Q: The target is thioredoxin from Eubacteriales: MILDILETNYDKYVINNKDLIILDFGATNCGPCKILDKTLEEIEDKNKNIIIGKVNIEHSPSIAIKYGVMSVPTIVILKENKVIQKISGLKDKEFIEKLINNS

The starting binder is this nanobody, numbered sequentially: QVQLVQSGGGLVQAGGSLRLSCAASVRGVRIVLTGWYRQAPGKQRELVADIYSSGVTRYADSGKGRFTISRDNAKNTVYLQMNRLKPEDTAVYYCHALLHGDNYRFAWGQGTQVTVSS

The two are predicted to dock like this:
């Protein structure tokens, strides 16, 4: 189950975590975001060492702005609190898995 | 097509007040929220306040109790009233909007300087 990342819990789950983290930026009325959400759930199920958090840009725009997210869907991949990848647009499972495996 | 036109700002003594304005000219998209971020020299851009199309408002702790965001729907303009200004409020203030048309995207104004002297 992908975790909801809010402005109120961001420090706990993102700042205080040095593991590989995927921030999945989306919005409520966004079809491609829903497709990406399903893909990321499958990846999370396969990769227990990865934390995947959903950021709704309507509810938590300050988080999106912090990472320079300009549109949705966008994935930001973090390791040791540093951005290692930022990918805009819908991507399939194979693409995302290659990014994860090469990090 | 979107244009965010900022007005207001300038130099003010500590304890003084300023009102910032952000007029939106939009075509073919809807505004989800509008607000202000600020950036002091050498610092990252931070939230000041925003207001949703629903009227719901949010404020950063730094300005809570001193700043008020409001909206004039007839003029499609959002205002930030800043009272009891402090030197630490000195920054470039940027109007921003979250827009929804075919997709979601952010837009930004060009920025306006606010300088609070002691």
């Amino acid at each position: 189950m992908i975790l909801d990342i809010l402005e109120t819990n961001y420090d706990k789950y993102v700042i205080n975590n040095k593991d590989l983290i995927i921030l999945d930026f989306g919005a409520t009325n966004c079809g491609p975001c829903k497709i990406l959400d399903k893909t990321l759930e499958e990846i999370e199920d396969k990769n227990k060492n990865i934390i995947i958090g959903k950021v709704n840009i309507e509810h938590s725009p300050s988080i999106a702005i912090k990472y320079g997210v300009m549109s949705v869907p966008t994935i930001v991949i973090l390791k040791e609190n540093k951005v290692i990848q930022k990918i805009s647009g819908l991507k399939d499972k194979e693409f995302i898995e290659k990014l994860i495996n090469n990090s | 097509q979107v244009q965010l036109v900022q007005s207001g700002g300038g130099l003010v003594q500590a304890g003084g007040s300023l009102r910032l304005s952000c007029a939106a000219s939009v075509r073919g998209v809807r505004i989800v929220l509008t607000g202000w971020y600020r950036q002091a020299p050498g610092k990252q851009r931070e939230l000041v306040a925003d207001i949703y199309s629903s009227g719901v408002t949010r404020y950063a702790d730094s300005g809570k109790g001193r700043f008020t965001i409001s909206r004039d729907n007839a003029k499609n303009t959002v205002y930030l009233q800043m009272n009891r200004l402090k030197p630490e409020d000195t920054a470039v203030y940027y109007c921003h909007a979250l827009l929804h048309g075919d997709n979601y995207r952010f837009a930004w104004g060009q920025g306006t300087q606010v300088t609070v002297s002691s």

A: All structures and binding outcomes here are computational predictions, and none has been measured.

Q: Round 1 changes the binder with Tyr52→Asn and Tyr104→Gln. Tyr52, in CDR2, hydrogen-bonds to the backbone of target Glu58. Tyr104, in CDR3, also bonds to Glu58 and packs against target Ala27, Ile57, Glu58 and Val72. Is predicted binding enhanced?

A: No, greatly diminished, with no reliable pose. Small amides probably cannot cover the surface these rings do, though either change could be responsible.

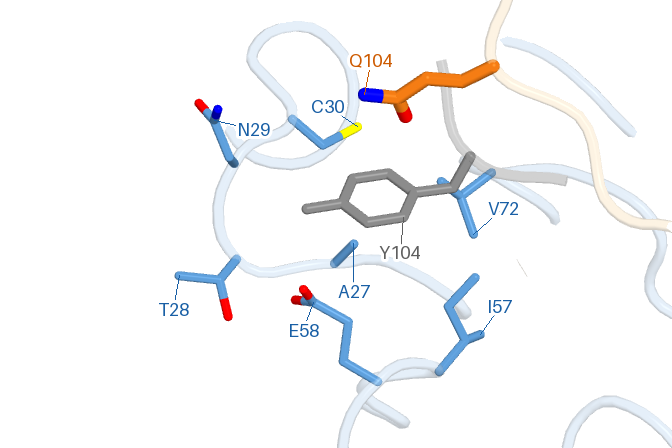
Tyr104→Gln overlaid on the earlier pose near Ala27, Ile57, Glu58 and Val72, with the old side chain gray, the new orange and target residues blue. Dashes in these pictures mark polar contacts in a single prediction; the discussion ignores those that don't recur across predictions.

Q: Round 2 pairs Tyr52→Arg, at that same backbone bond, with His100→Pro in CDR3, where histidine grazes target Asn29. Does this render the binder less effective in the model?

A: Yes, far less effective, and its placement is uncertain. Proline may constrain the loop, but its effect cannot be separated from arginine's.

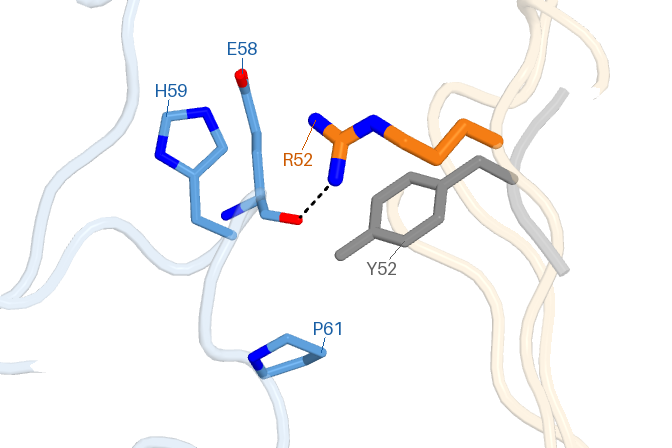
Tyr52→Arg beside target Glu58, His59 and Pro61.

Q: Round 3 makes Asp50→Ser and Arg58→Tyr in CDR2. Asp50 brushes target Pro61. Arg58 forms a salt bridge with target Glu7, bonds to the His59 backbone and rests against Pro61. What's the predicted verdict?

A: Strongly unfavourable, with no dependable pose. Uncharged tyrosine cannot make the salt bridge, a plausible cause.

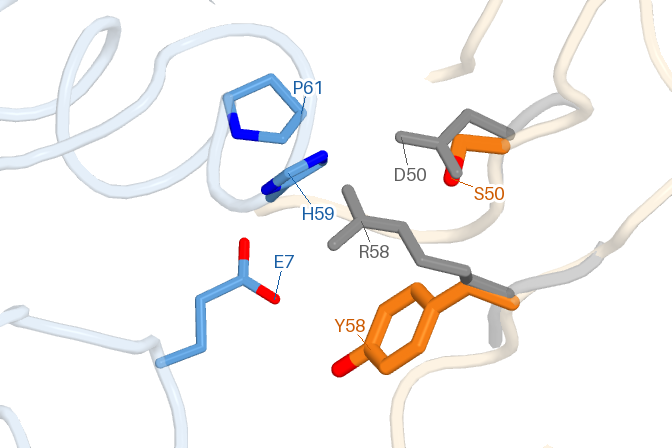
Arg58→Tyr and Asp50→Ser overlaid on the earlier pose near target Glu7, His59 and Pro61.

Q: Round 4 combines Tyr52→Arg with His100→Leu, revisiting the contacts with target Glu58 and Asn29. Is predicted binding better, worse or the same as for the parent sequence, the best so far?

A: Much worse, again without a settled pose. Leucine lacks proline's constraint, so the cause could be the shared arginine or either replacement of His100.

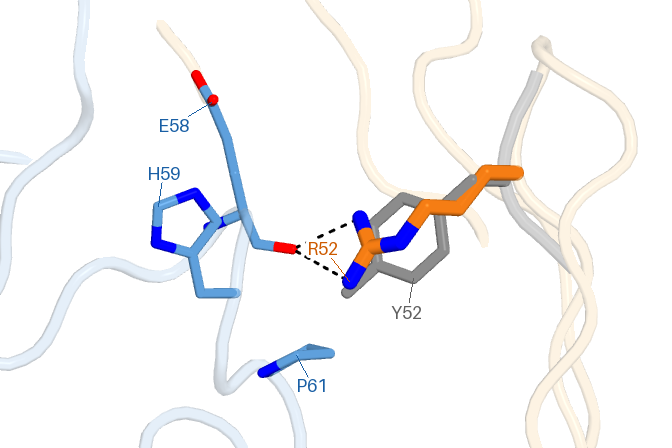
Tyr52→Arg near target Glu58, His59 and Pro61.

Q: Round 5 joins Tyr52→Arg with Val32→Thr in CDR1 and His96→Met in CDR3. Val32 skims target Glu58, and His96 skims target Ile65. Say what this does to the modelled interaction.

A: It tightens the interaction, and this becomes the parent sequence. Arg52 keeps the bond to the target's Glu58 backbone, and Met96 packs against Ile65. Thr32 has no lasting contact, and binder Arg58 stops packing on Pro61. Methionine plausibly suits the hydrophobic isoleucine, but no change is isolated. Arg52 can evidently be accommodated, which shifts suspicion in rounds 2 and 4 toward position 100.

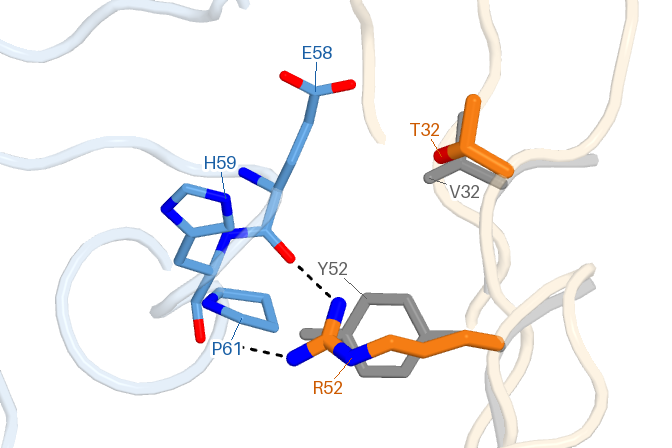
Tyr52→Arg and Val32→Thr near target Glu58, His59 and Pro61.

Q: Round 6 makes Tyr104→Thr and Phe106→Pro in CDR3. Tyr104 now covers target Ala27, Asn29, Cys30, Glu58 and Val72. Phe106 nestles among target Ile57, Pro61, Ala64, Ile65, Val69 and Met70, bonding backbone to backbone with Met70. What is the expected binding outcome?

A: Probably much diminished binding, as no clear pose emerges. Both aromatic rings go, and proline has no backbone NH to donate a hydrogen bond.

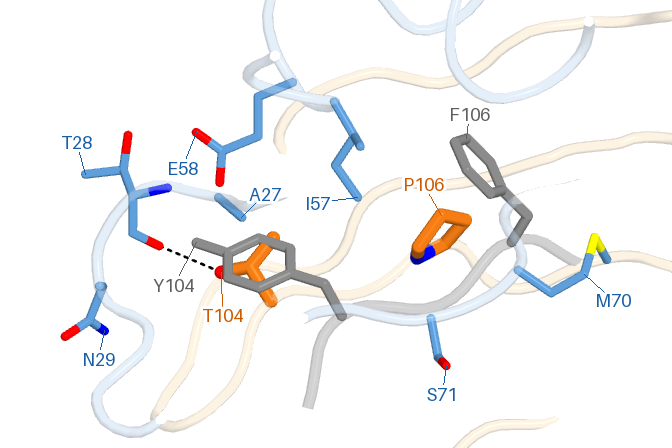
Tyr104→Thr and Phe106→Pro near target Ala27, Asn29, Ile57, Glu58 and Met70.

Q: Round 7 brings Leu33→Pro in CDR1, Arg52→His and His100→Tyr. The old residues meet target Pro61, the Glu58 backbone and Asn29, respectively. Is binding enhanced in the prediction?

A: No, sharply diminished, with no trustworthy placement. Proline could distort CDR1 and histidine may fall short of Glu58, but all three changes remain suspects.

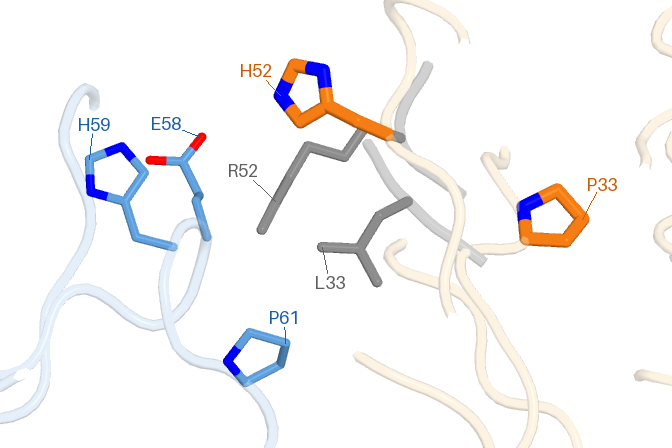
Arg52→His and Leu33→Pro overlaid on the earlier pose near target Glu58, His59 and Pro61.

Q: Round 8 makes Leu98→Phe and Tyr104→Val. Leu98, in CDR3, lies against target Ile57 and Glu58, next to the patch Tyr104 covers. Is the binder predicted to be less effective?

A: Yes, far less, and the pose shifts. Phe98 meets target Ala27 and Ile57, while Val104 touches only Val72, adding a backbone bond. Binder Arg105 and Phe106 gain target Ser71, and Trp108 gains Pro61. However, binder Leu33 loses Pro61, and Tyr37 loses Ser62 and Ile65. Redistributing bulk in CDR3 apparently unseats the binder from that helix.

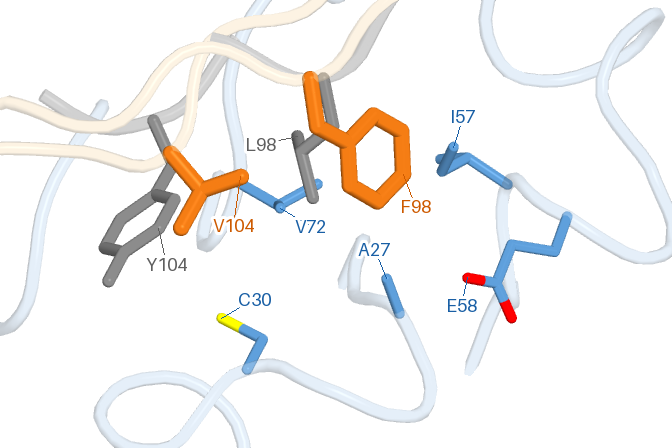
Tyr104→Val and Leu98→Phe near target Ala27, Ile57, Glu58 and Val72, with the old binder overlaid on the new pose.

Q: Round 9 has Arg52→His, Arg105→Met and Phe106→Ile. Arg52 bonds to target Glu58, Arg105 in CDR3 grazes Met70, and Phe106 fills the hydrophobic pocket beside it. What's the model's verdict?

A: Unfavourable, with weaker binding. His52 makes no stable contact, and Met105 only brushes target Met70 and Ser71. Ile106 keeps the backbone bond but packs against Ile57 alone, suggesting that hydrophobicity without the ring's reach is insufficient.

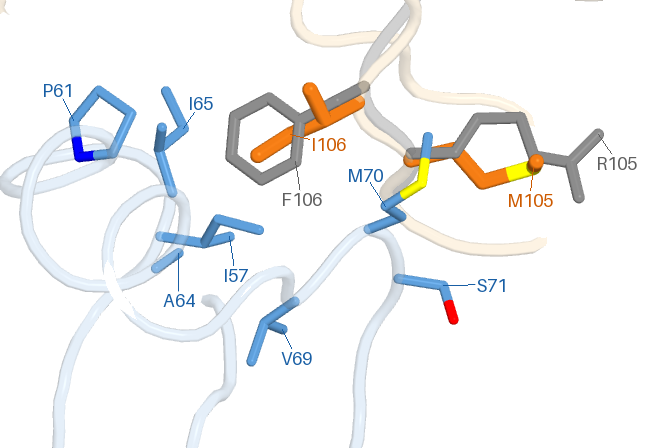
Phe106→Ile and Arg105→Met near target Ile57, Ile65, Met70 and Ser71.

Q: Round 10 makes Arg58→His, Met96→His and Leu98→Lys. The old residues engage target Glu7 and His59, Ile65, and Ile57 and Glu58, respectively. Is the prediction better, worse or the same?

A: Much worse, with no convincing pose. Short, mostly neutral histidine is probably a poor partner for Glu7, and two hydrophobic contact residues turn polar as well.

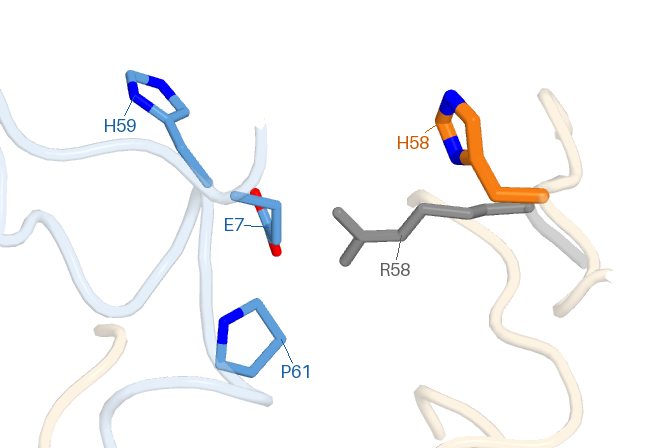
Arg58→His overlaid on the earlier pose near target Glu7, His59 and Pro61.

Q: Round 11 pairs Leu98→Asp, at the contact with target Ile57 and Glu58, with Phe106→Tyr in the pocket. Say what happens to the predicted interaction.

A: It loosens greatly, leaving the pose unresolved. Aspartate may repel Glu58, and tyrosine's hydroxyl may fit badly among nonpolar side chains.

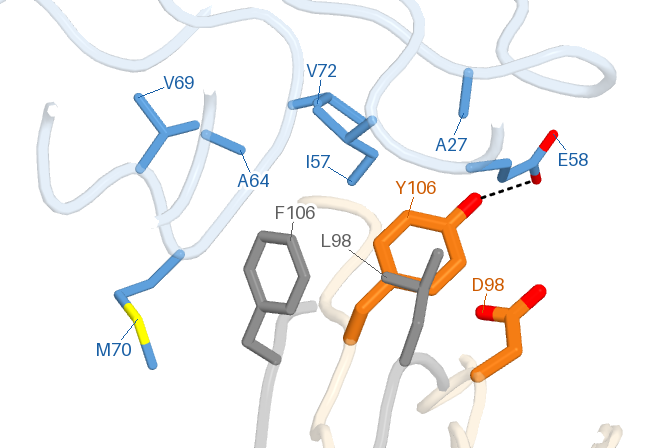
Phe106→Tyr and Leu98→Asp near target Ile57, Glu58, Ala64 and Met70.

Q: Round 12 makes Arg52→Ser and Phe106→Gly, replacing the partners of the target's Glu58 backbone and its pocket. What binding outcome is expected?

A: Probably far weaker binding, with no credible pose. Glycine would leave the pocket empty, and serine is likely too short to reach Glu58.

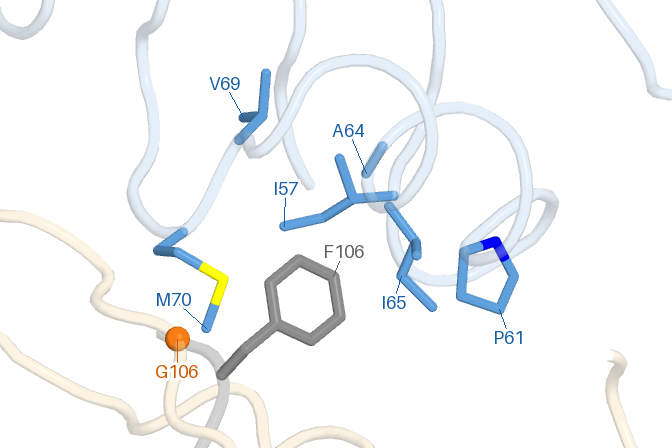
Phe106→Gly near target Ile57, Pro61, Ala64, Ile65, Val69 and Met70.

Q: Round 13 introduces Tyr104→Leu, Arg105→Glu and Phe106→Leu, in the stretch contacting target Ala27, Val72, Met70 and their neighbours. Is modelled binding enhanced?

A: No, heavily diminished, and the binder finds no definite position. Leucines may not replace broad, flat rings, although the charge reversal could also contribute.

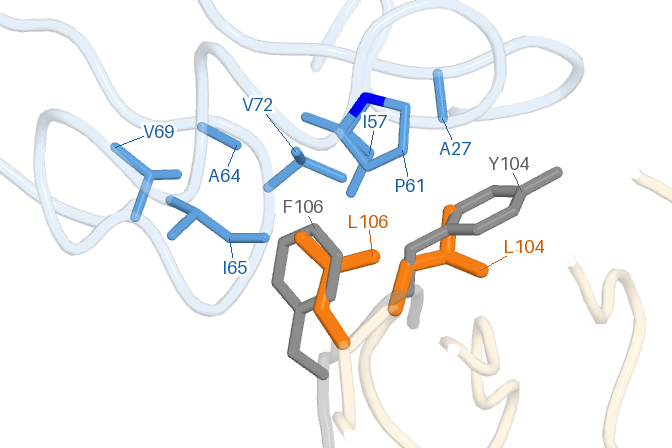
Tyr104→Leu and Phe106→Leu near target Ala27, Ile57, Ile65 and Val72.

Q: Round 14 makes Arg52→Leu, Arg105→His and Phe106→Ala. The old residues bond to target Glu58, graze Met70 and fill the pocket, respectively. Does this make the binder less effective, as predicted?

A: Yes, far less, with no firm pose. Leucine's side chain cannot hydrogen-bond, and alanine probably leaves most of the pocket vacant.

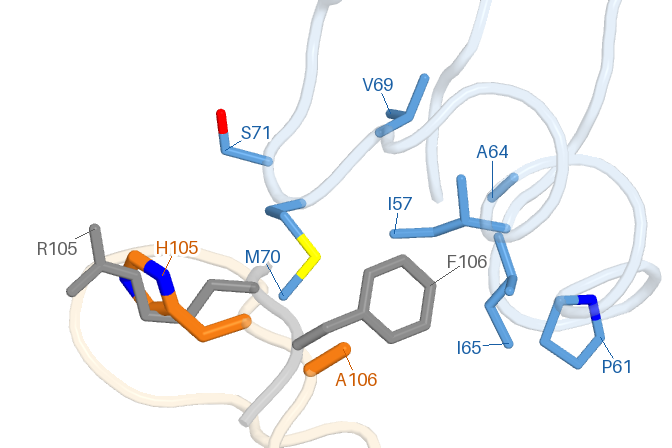
Phe106→Ala and Arg105→His near target Ile57, Ile65, Met70 and Ser71.

Q: Round 15 combines Asp50→Ser, Arg52→Tyr and Phe106→Tyr, at the contacts with target Pro61, Glu58 and the pocket. What's the computed verdict?

A: Very unfavourable, with the placement in doubt. Tyr52 is accommodated in the starting design, so Ser50 and Tyr106 are likelier causes. Each also appears in an earlier setback, but never alone.

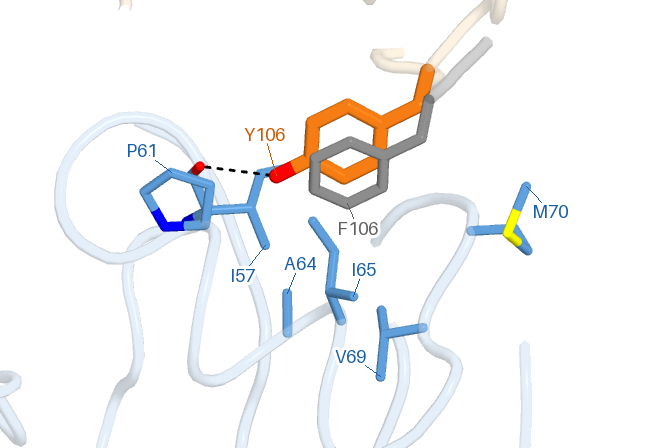
Phe106→Tyr near target Ile57, Pro61, Ala64, Ile65, Val69 and Met70.

Q: Round 16 makes Leu33→Tyr and Arg58→Phe. Leu33 leans on target Pro61, while Arg58 holds Glu7 and the His59 backbone. Is predicted binding better, worse or the same as the parent sequence's?

A: Much worse. Tyr33 still meets Pro61, but Phe58 has no persistent contact. In the binder's framework, Tyr37 loses target Ser62, and Gln44 loses a hydrogen bond to target Lys66. The missing salt bridge is a likely cause, though Tyr33's bulk may matter too.

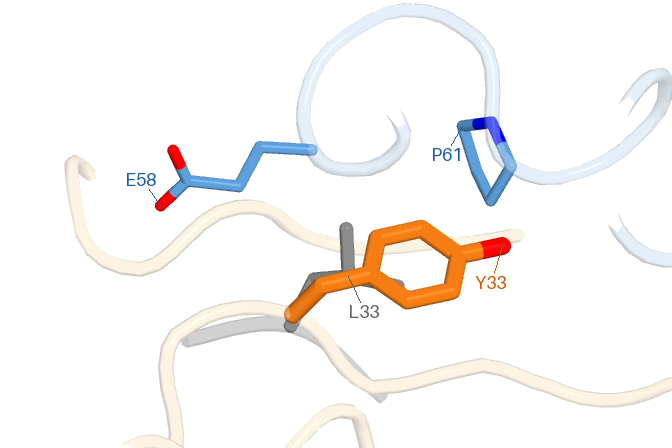
Leu33→Tyr beside target Glu58 and Pro61.

Q: Round 17 has Arg52→Leu, Arg58→Thr and Phe106→Val, where the old residues engage target Glu58, Glu7 and the pocket. Say what this does to the computed interaction.

A: It loosens it severely, and no pose stands out. Losing both arginines' polar contacts while underfilling the pocket probably removes too much support.

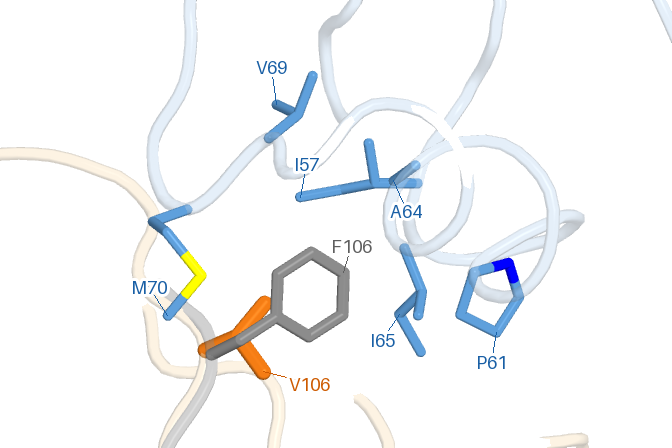
Phe106→Val near target Ile57, Pro61, Ala64, Ile65, Val69 and Met70.

Q: Round 18 makes Leu98→Ala and Tyr104→Asn. Both old residues touch target Glu58, with Leu98 also on Ile57 and Tyr104 reaching Ala27, Cys30 and Val72. What is the expected outcome?

A: Probably greatly reduced binding, without a reliable pose. Shrinking both side chains likely strips away much of the packing on these target loops.

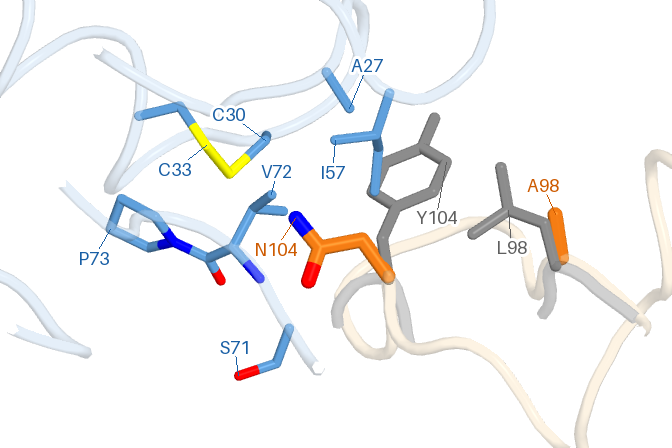
Tyr104→Asn and Leu98→Ala overlaid on the earlier pose near target Ala27, Cys30, Ile57 and Val72.

Q: Round 19 pairs Asp50→Leu with His100→Ala. Asp50 brushes target Pro61, and His100 now packs against target Asn29. Is predicted binding enhanced?

A: Yes, enhanced, and both changes are kept. Leu50 packs on Pro61, while Ala100 has no steady contact. Binder Tyr37 trades packing for a hydrogen bond with target Ser62, and Arg105 gains Ser71. Tyr104 gains a backbone bond with target Val72 but loses its bond to Glu58, and Gln44 loses Lys66. Leucine plausibly suits proline's nonpolar ring better than aspartate does, though alanine may share the credit.

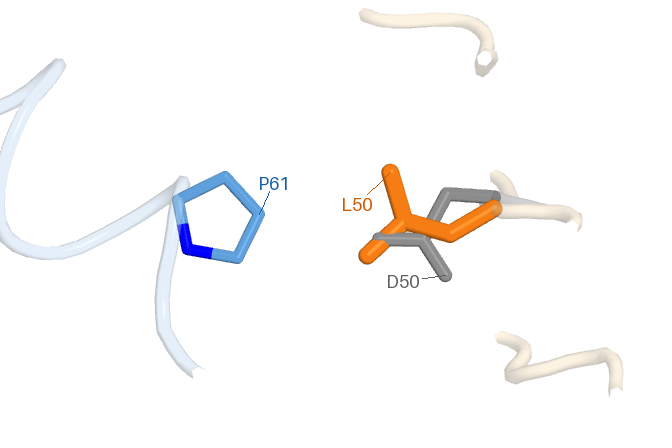
Asp50→Leu beside target Pro61.

Q: Which design is best overall?

A: The round 19 design, carrying Val32→Thr, Asp50→Leu, Tyr52→Arg, His96→Met and His100→Ala. It is predicted to bind far better than the start, with moderate confidence in its interface.

Its sequence is: QVQLVQSGGGLVQAGGSLRLSCAASVRGVRITLTGWYRQAPGKQRELVALIRSSGVTRYADSGKGRFTISRDNAKNTVYLQMNRLKPEDTAVYYCMALLAGDNYRFAWGQGTQVTVSS

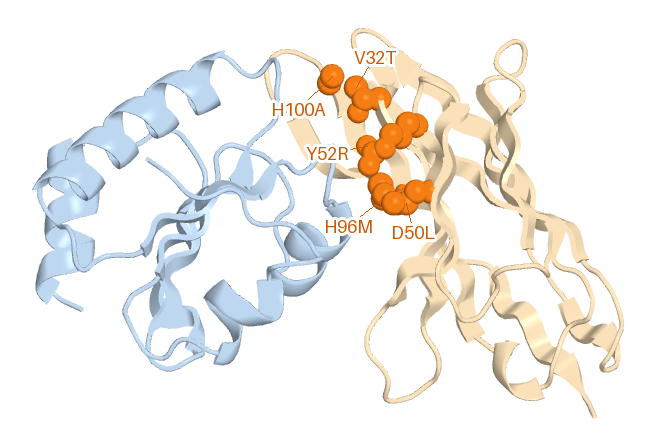
The final complex, with the target pale blue, the binder pale orange and the changed side chains as orange spheres.

Q: What does this target want from a binder?

A: The predictions favour two CDR3 aromatics. Phe106 fills the pocket around target Ile57, Ala64, Ile65 and Val69, and Tyr104 covers Ala27, Asn29, Cys30 and Val72. Their backbones bond to target Met70 and Val72, with Leu98 packing alongside on Ile57 and Glu58.

In CDR2, they favour Arg58 for the salt bridge to target Glu7, and a long hydrogen-bond donor such as Arg52 for the Glu58 and His59 backbone. Binder Leu33 and Leu50 give target Pro61 nonpolar partners, while framework Tyr37 and Trp108 cover Ile65.

They disfavour smaller residues at binder positions 104 and 106, tyrosine at 106, charge at 98, losing Arg58, and proline in the contact loops. Position 100 appears to need no contact: alanine is tolerated, while proline, leucine and tyrosine occur only in poorer designs. Every round combines changes, so these individual preferences remain inferences.